Side-chain swaps in a minibinder against the SUN domain of SUN domain-containing protein 3

The target is the SUN domain of Macaca fascicularis SUN domain-containing protein 3.

Target sequence: GASIIEAGTSESYKNNKAKLYWHGISFLNHEMPPDIILQPDVYPGNCWAFPGSQGHTLIKLATKIIPTAVTMEHISEKVSPSGNISSAPKEFSVYGITKKCEGEEIFLGQFIYNKTGTTVQTFELQHAVSEYLLCVKLNIFSNWGHPKYTCLYRFRVHGTPG

Starting binder sequence: DEELILEDSPVRVEGLNGRSYWARTTLRIYRDSSDGEPYAHLEATSDFDPSDDANVLAAALRVHARAFRRFFGDDFLDRFQ

The predicted pose of the binder on its target:
């Protein structure tokens, strides 16, 4: 499947050392790695955090695609135990990377994740690409008010495989 | 490790199908003897649909919020947003 390229990805936010086990399985025992955003499990707190409101990650796709849309997902305020989702991303952009993830960045679109909208939000890309791409860069520019970090639950890239 | 608390609670859960039901949650908090830091075991004992697991966890965290705040700090639940 898809993977995270660590060299193109922001450092994770360091949390306190609180430990929780849910049904005997370690949960929040350590910082969540950025790879978590590629997994289908969307549990409260099971998200990749980076410090502040700005961060980025470089994603290597499972196969080359012509990208057409992206999906950003967060938990709802009702599911959030604190009753808010201020750590959710707000403004973000998506770039494709040419030449097997080593080439130029191609702007694919800029979007806003609406914290009052549905939890799963899909955005059609703003620029059509005729080239198959193996890597996508996700840039986050702001969050919904959290003073310390931004946390990403799930991000998906959709398109036509080659 | 030293057990600091044991809390049992019923909790109302709204499933993904829109139906509400009762679950029973159990929170145990221990002190780790190696570093003195608290850690928690949280469980729900009803036969709930596996697809509801995230909602059950969220409900369990809420019903035990006072204990979590007491032993892990006032902003502990902030980590789950």
């Amino acid at each position: 499947g898809a993977s995270i390229i660590e060299a193109g990805t922001s450092e994770s936010y360091k949390n306190n050392k609180a430990k929780l086990y849910w049904h005997g399985i370690s949960f929040l025992n350590h910082e969540m790695p950025p790879d978590i955003i590629l997994q289908p499990d969307v549990y409260p707190g099971n998200c990749w955090a980076f410090p502040g409101s700005q961060g980025h990650t470089l994603i290597k796709l499972a196969t080359k695609i012509i990208p057409t849309a992206v999906t950003m997902e967060h938990i709802s305020e009702k599911v959030s135990p604190s009753g808010n989702i201020s750590s959710a991303p707000k403004e973000f952009s998506v770039y494709g990377i040419t030449k097997k993830c080593e080439g130029e960045e191609i702007f694919l679109g800029q979007f806003i994740y609406n914290k009052t909208g549905t939890t799963v939000q899909t955005f059609e890309l703003q620029h059509a690409v005729s080239e198959y791409l193996l890597c996508v860069k996700l840039n986050i520019f702001s969050n919904w008010g959290h003073p310390k970090y931004t946390c990403l639950y799930r991000f998906r890239v959709h398109g036509t495989p080659g | 490790d030293e057990e600091l608390i044991l809390e049992d609670s019923p909790v109302r859960v709204e499933g993904l199908n829109g139906r509400s039901y009762w679950a029973r949650t159990t929170l145990r908090i221990y002190r780790d003897s190696s570093d003195g830091e608290p850690y928690a075991h949280l469980e729900a004992t009803s036969d709930f649909d596996p697809s509801d697991d995230a909602n059950v966890l969220a409900a369990a965290l809420r019903v035990h919020a006072r204990a979590f705040r007491r032993f892990f700090g006032d902003d502990f639940l902030d980590r789950f947003q």

Every structure and outcome described here reflects a computed view of the interface, not a laboratory measurement.

Step 1 applies Glu7Tyr + Glu37Thr + Ala44Ile + Ala54Asp to the starting binder. Ala44 hydrogen-bonds through its backbone to target His23, Ala54 rests on target Tyr43, and neither glutamate has a steady partner. The set is predicted to be very damaging and is discarded. Ile44 adds packing against target Trp22 and His23, but Asp54 only grazes the target, and binder Asp53 loses target Tyr43. Disruption around that tyrosine may contribute.

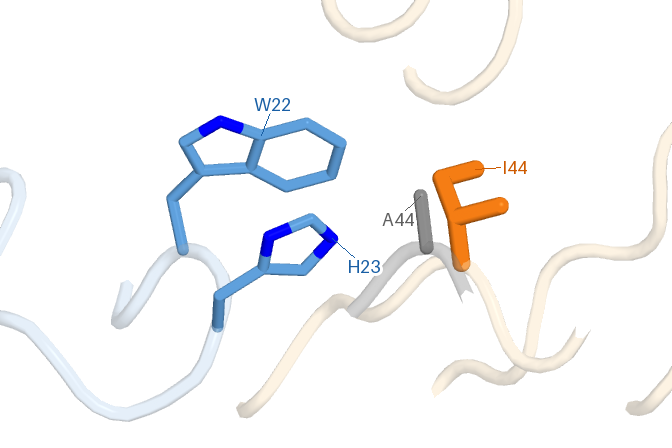
Ala44Ile beside target Trp22 and His23, with the old side chain gray, the new one orange and target residues blue. Each close-up shows one of several predicted models, with close polar atoms joined by dashes; the description keeps to bonds found in a majority of the models.

Step 2, Ala44Asn + Phe72His, replaces the alanine bonded to target His23 and a phenylalanine lying against target Ala18. A large predicted loss follows, so the starting design stays. The binder can no longer be placed reliably, leaving no contacts to explain the result.

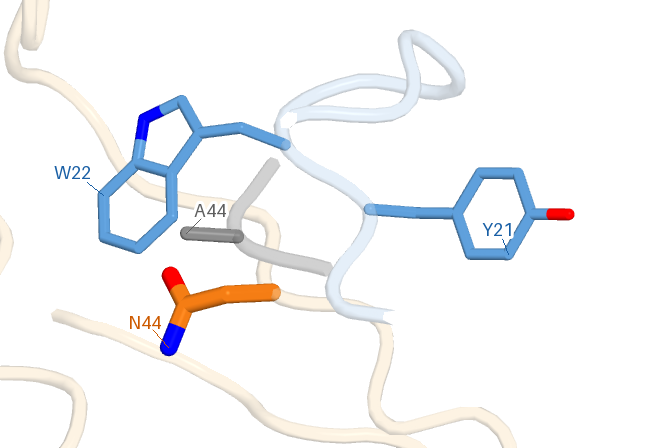
Ala44Asn near target Tyr21 and Trp22, with the old binder superimposed on the new pose.

Step 3 is Glu43Thr + Leu77Tyr. Glu43 lies against target His23, while Leu77, in the second helix, grazes target Pro81 and Ser82. The pair is predicted to be advantageous and gives the best design so far. Thr43 keeps the histidine contact, Tyr77 settles on the proline, and the binder's tail gains backbone hydrogen bonds to target Ser80 and Ser86. Threonine's preference for strands or ring packing against proline could each help.

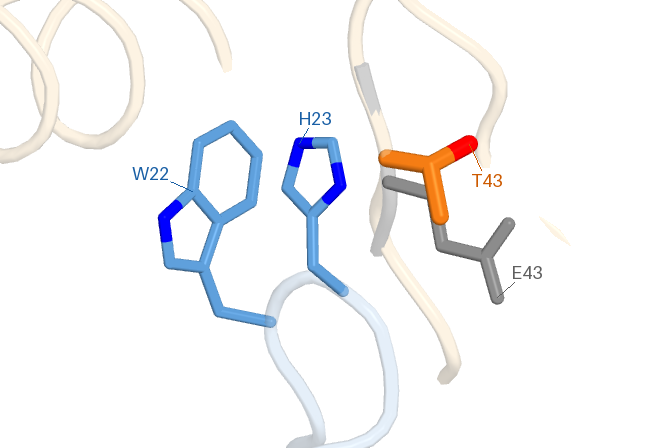
Glu43Thr with target Trp22 and His23.

Step 4 combines Glu14Asp + Thr43Glu + Ala44Asp + Ala54Arg. Glu14 forms a salt bridge with target Lys78, Thr43 and Ala44 meet target His23, Ala44 also touches target Trp22, and Ala54 rests on target Tyr43. The result is a predicted loss, and the swaps are dropped. Arg54 reaches target Val42 and Glu73, but the shorter Asp14 gives up the salt bridge and Asp44 loses the tryptophan, which may outweigh the additions.

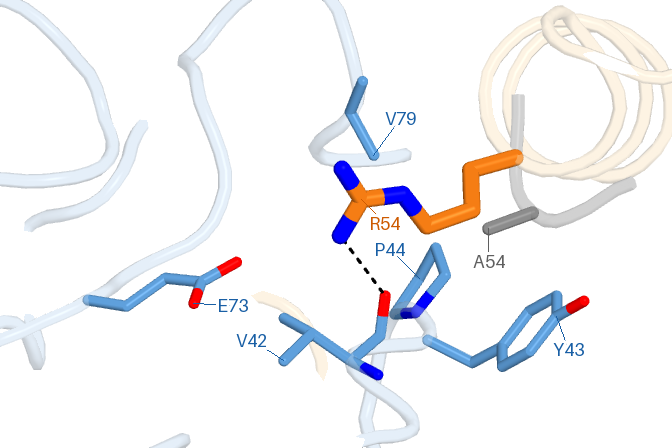
Ala54Arg among target Val42, Tyr43, Pro44, Glu73 and Val79.

In step 5, His41Arg + Tyr77Phe + Phe80Met, the histidine starts against target Tyr21, the tyrosine against target Pro81, and the phenylalanine among target Leu28, Pro44, Gly45 and Pro81. This set is predicted to be damaging and is not kept. Arg41 and Phe77 retain the old partners, but Met80 lacks its predecessor's backbone hydrogen bonds, and the first helix loses packing on target Tyr43. A flexible methionine may seat the tail less well than a ring.

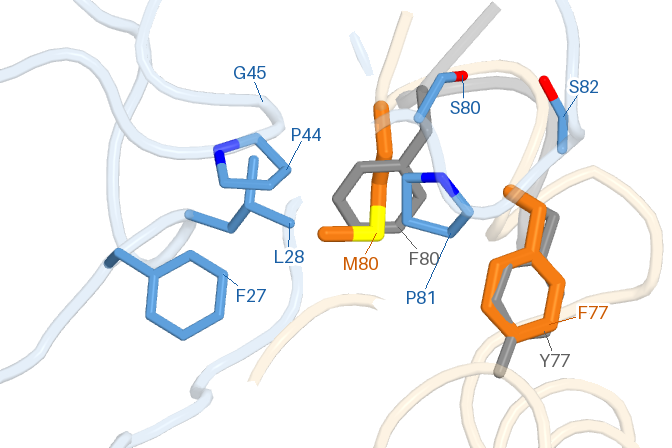
Phe80Met and Tyr77Phe with target residues including Phe27, Leu28, Pro44 and Pro81.

Step 6, Asp53Ile + Val56Met, alters two first-helix residues that touch target Trp22, with Asp53 hydrogen-bonding to both that residue and target Tyr43. The predicted loss is large, and the pair is set aside. No dependable binding arrangement emerges. Isoleucine's side chain cannot accept hydrogen bonds, a plausible cause, though the longer methionine could also interfere.

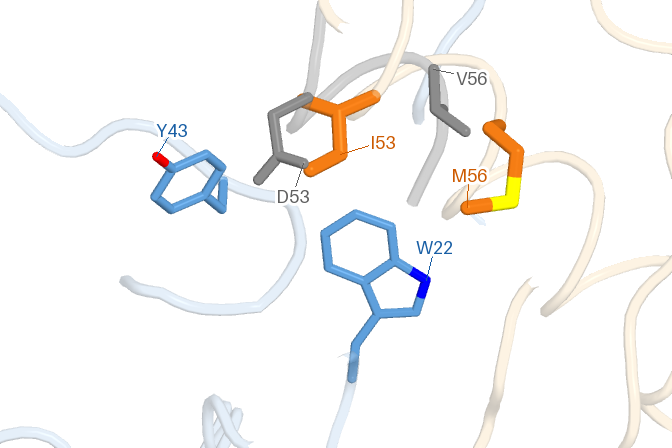
Asp53Ile and Val56Met with target Trp22 and Tyr43.

Step 7 makes Ala44Asp + Ala54Glu + Leu57Phe + Phe72Leu. Between them, the alanines contact target Trp22, His23 and Tyr43. Leu57 sits among target Trp22, Phe27, Tyr43 and Pro44, and Phe72 here touches target Leu20. Predicted to be very damaging, the combination is dropped. The binder's position becomes uncertain, perhaps because added charge and bulk fit this aromatic patch poorly.

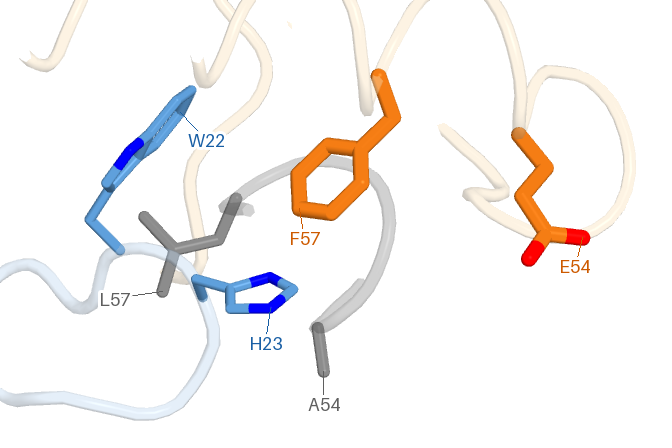
Leu57Phe and Ala54Glu near target Trp22 and His23, with the old binder overlaid on the new pose.

Step 8 is Ala54Asp + Ala58Leu + Tyr77Leu + Arg79Phe. Ala54 touches target Tyr43, Ala58 target Pro44 and Val79, and Tyr77 target Pro81, while Arg79 hydrogen-bonds to the backbone of target Asn16. A large predicted loss rules the set out. Phe79 meets target Asn15, Asn29 and His30, and the other new residues also find partners, but salt bridges and packing at target Lys19 disappear. The contacts do not clearly explain so large a loss.

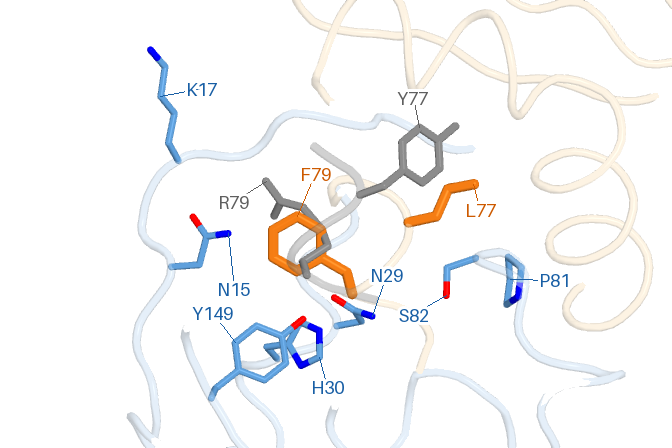
Arg79Phe and Tyr77Leu with target residues including Asn15, Asn29, His30 and Pro81.

Step 9, Asp53Tyr + Gln81Leu, replaces the aspartate bonded to target Trp22 and Tyr43 and the terminal glutamine, which meets target Asn84, Ser86 and Ser87. The pair is predicted to be severely damaging and is rejected. With no reliable placement to inspect, one guess is that tyrosine is too bulky to reproduce the aspartate's hydrogen bonds.

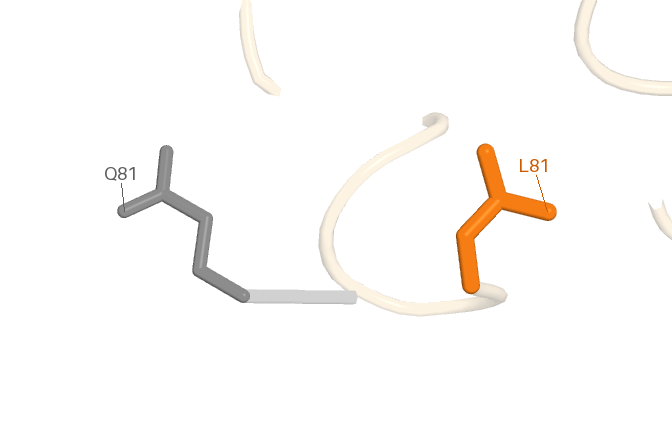
Gln81Leu, with the old binder overlaid on the new pose and no target residue near enough to draw.

Step 10 introduces Ser51Glu + Asn55Tyr + Ala65Glu along the first helix. Asn55 brushes target Val79, and the others have no lasting target contact. The outcome is a predicted gain, making this the best design so far. Tyr55 lies against target Lys78 and Val79, and binder Asp75 gains a salt bridge with target Lys148, although those to target Lys19 are lost. The ring plausibly covers nonpolar surface that asparagine hardly reaches, but the glutamates, still without partners, could help indirectly.

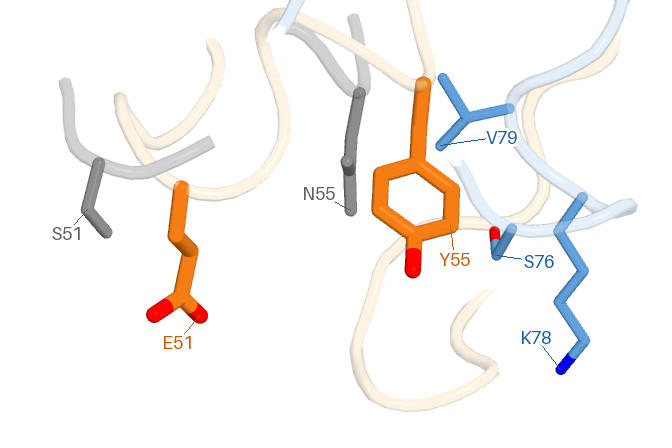
Asn55Tyr and Ser51Glu with target Ser76, Lys78 and Val79.

Step 11 tries Ala40Phe + Thr43Trp + Leu57Met. Ala40 pairs backbone to backbone with target Lys19 and Tyr21, Thr43 touches target His23, and Leu57 occupies the aromatic patch around target Trp22. The swaps are predicted to be tolerated, with no advantage, and are not adopted. Phe40 preserves the pairing, Trp43 keeps the histidine, and Met57 trades target Phe27 for Leu20. The preserved backbone bonds and hydrophobic character probably explain the tolerance.

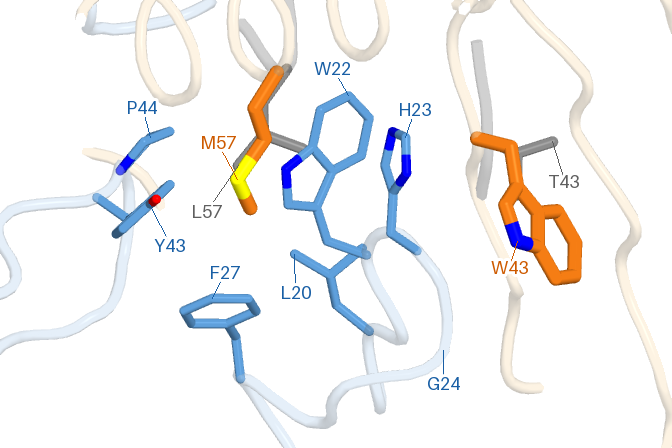
Leu57Met and Thr43Trp with target residues including Leu20, Trp22, His23 and Tyr43.

Step 12, Thr43Glu + Tyr55Ala + Val56Leu + Phe68Leu, changes the partners of target His23, Lys78 with Val79, Trp22 and Leu20, respectively. It brings a large predicted loss and is discarded. The complex has no trustworthy geometry. Removing two contacting rings at once may be responsible, but no single swap can be blamed.

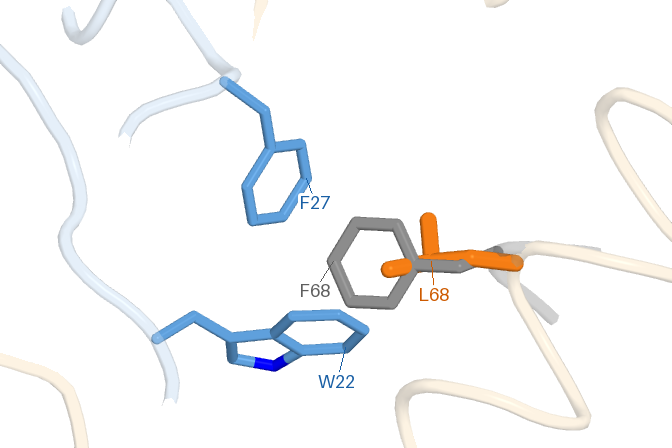
Phe68Leu near target Trp22 and Phe27, with the old binder superimposed on the new pose.

In step 13, Leu6Asp + Phe72Leu, Leu6 has no steady partner and Phe72 touches target Ala18. The prediction is essentially unchanged, and the step 10 design stays. Asp6 remains out of steady contact and Leu72 still covers the alanine, suggesting that this small nonpolar contact does not require a ring.

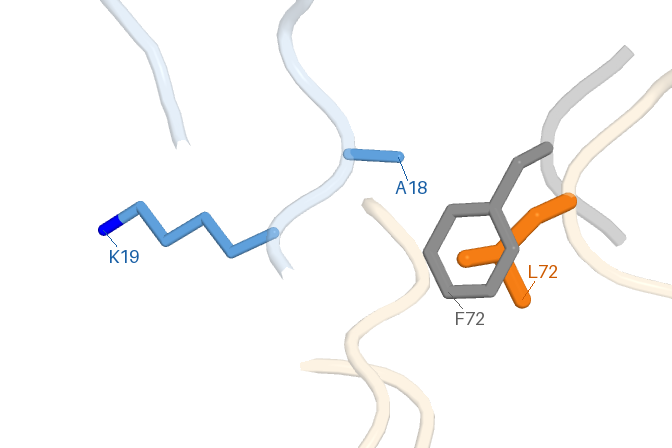
Phe72Leu with target Ala18 and Lys19.

Step 14 is Ile5Leu + Thr43Gly + Phe48Arg + Asp53Glu. Ile5 has no lasting contact, Thr43 touches target His23, Phe48 grazes it, and Asp53 bonds to target Trp22 and Tyr43. The prediction points to a probable loss, so the set is left behind. Glu53 keeps both hydrogen bonds, but Gly43 scarcely reaches the target, and Leu5 and Arg48 lack steady partners. Glycine may loosen the strand as well as remove packing.

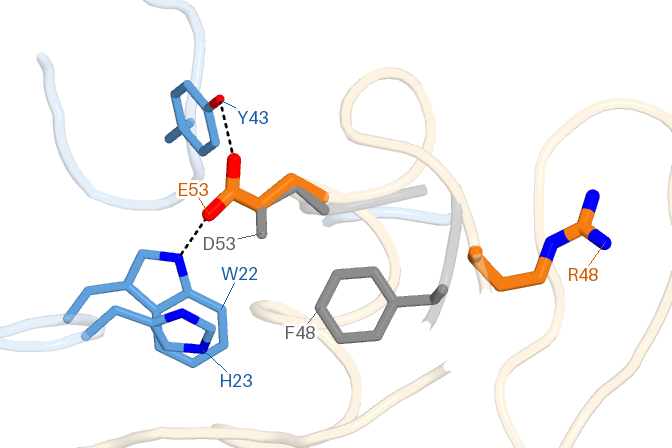
Asp53Glu and Phe48Arg with target Trp22, His23 and Tyr43.

Step 15, Asp53Tyr + Tyr55Trp + Arg62Tyr, changes the same aspartate, the tyrosine on target Lys78 and Val79, and an arginine resting on target Pro81. These swaps are predicted to be highly damaging and are dropped. As in steps 6 and 9, the binder has no dependable placement, which suggests that the carboxylate at binder position 53 matters, although it is never changed alone.

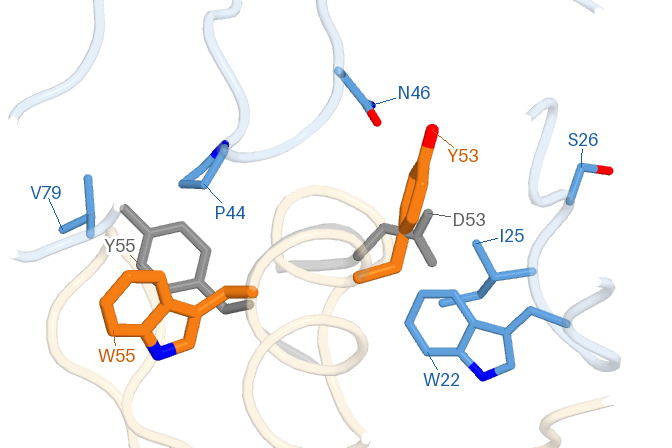
Asp53Tyr and Tyr55Trp near target Trp22, Pro44 and Val79, with the old binder overlaid on the new pose.

Step 16 makes Leu6Asp + Val11Ala + Phe72Leu. Of the old residues, only Phe72 steadily touches the target, at Ala18. The set is predicted to be tolerated but does not displace the best design so far. Leu72 keeps that contact and adds a backbone hydrogen bond to target Asn16, while binder Pro38 pairs with the backbone of target Lys19. Losses elsewhere, including a salt bridge to target Lys78, may offset these additions.

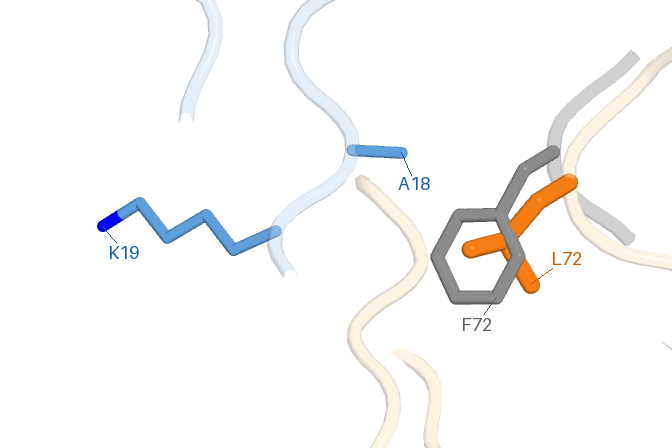
Phe72Leu beside target Ala18 and Lys19.

Step 17 combines Ile5Ala + Leu16Pro + Arg66Pro + Phe72Leu. Again only Phe72, against target Ala18, starts with a steady contact. There is a slight predicted gain, and the swaps are kept. Leu72 and binder Pro38 make the same contacts as in step 16, and binder Arg79 gains target Leu28. Ala5, Pro16 and Pro66 have no steady partners, so the contacts leave the gain largely unexplained, and a subtle change in the binder's shape is possible.

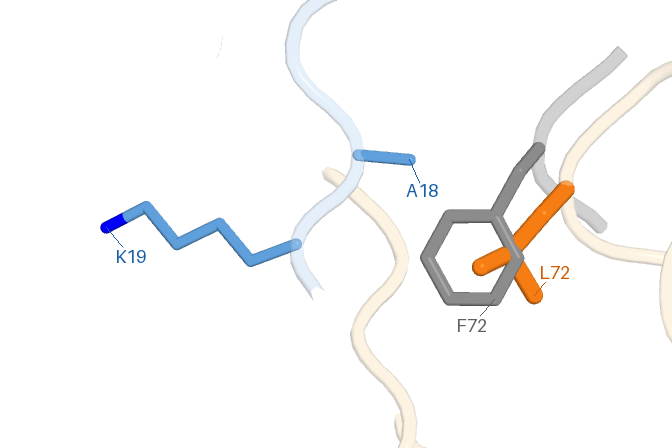
Phe72Leu next to target Ala18 and Lys19.

The best design overall carries the swaps of steps 3, 10 and 17. It shows a large predicted gain over the start, and its interface is modelled with confidence.

Final binder sequence: DEELALEDSPVRVEGPNGRSYWARTTLRIYRDSSDGEPYAHLTATSDFDPEDDAYVLAAALRVHEPAFRRFLGDDFYDRFQ

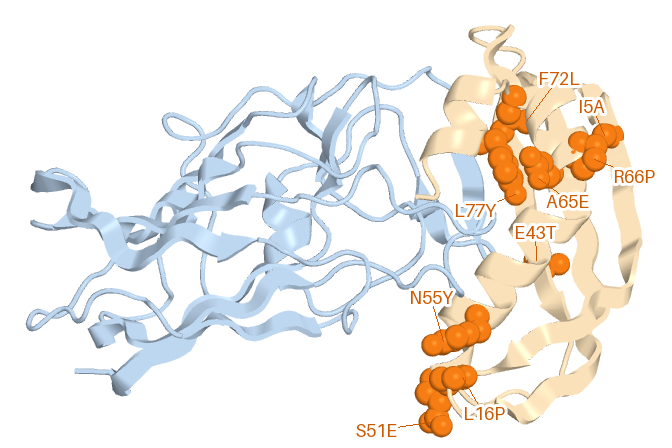
The final complex, with the target pale blue, the binder pale orange and side chains that differ from the start as orange spheres.

The predictions favor a binder strand, positions 38 to 44, whose backbone bonds to target Lys19, Tyr21 and His23. Its side chains have some freedom, with alanine or phenylalanine at 40 and threonine or tryptophan at 43. In the first helix, they favor Asp53 bonded to target Trp22 and Tyr43, Val56 against that tryptophan, leucine or methionine at 57, and Tyr55 over target Val79. Binder Leu61 and Arg62 cover target Pro81, Phe68 covers target Leu20, and leucine or phenylalanine at 72 suits target Ala18. At the tail, the favored designs keep Phe80 among target Leu28, Pro44 and Pro81, flanked by the hydrogen-bonding Arg79 and Gln81.

The predictions disfavor sets that remove the carboxylate at binder position 53 or put larger or charged residues in place of Ala44 or Ala54, even when new contacts appear. Because every step changes several residues, these preferences remain inferences from combinations.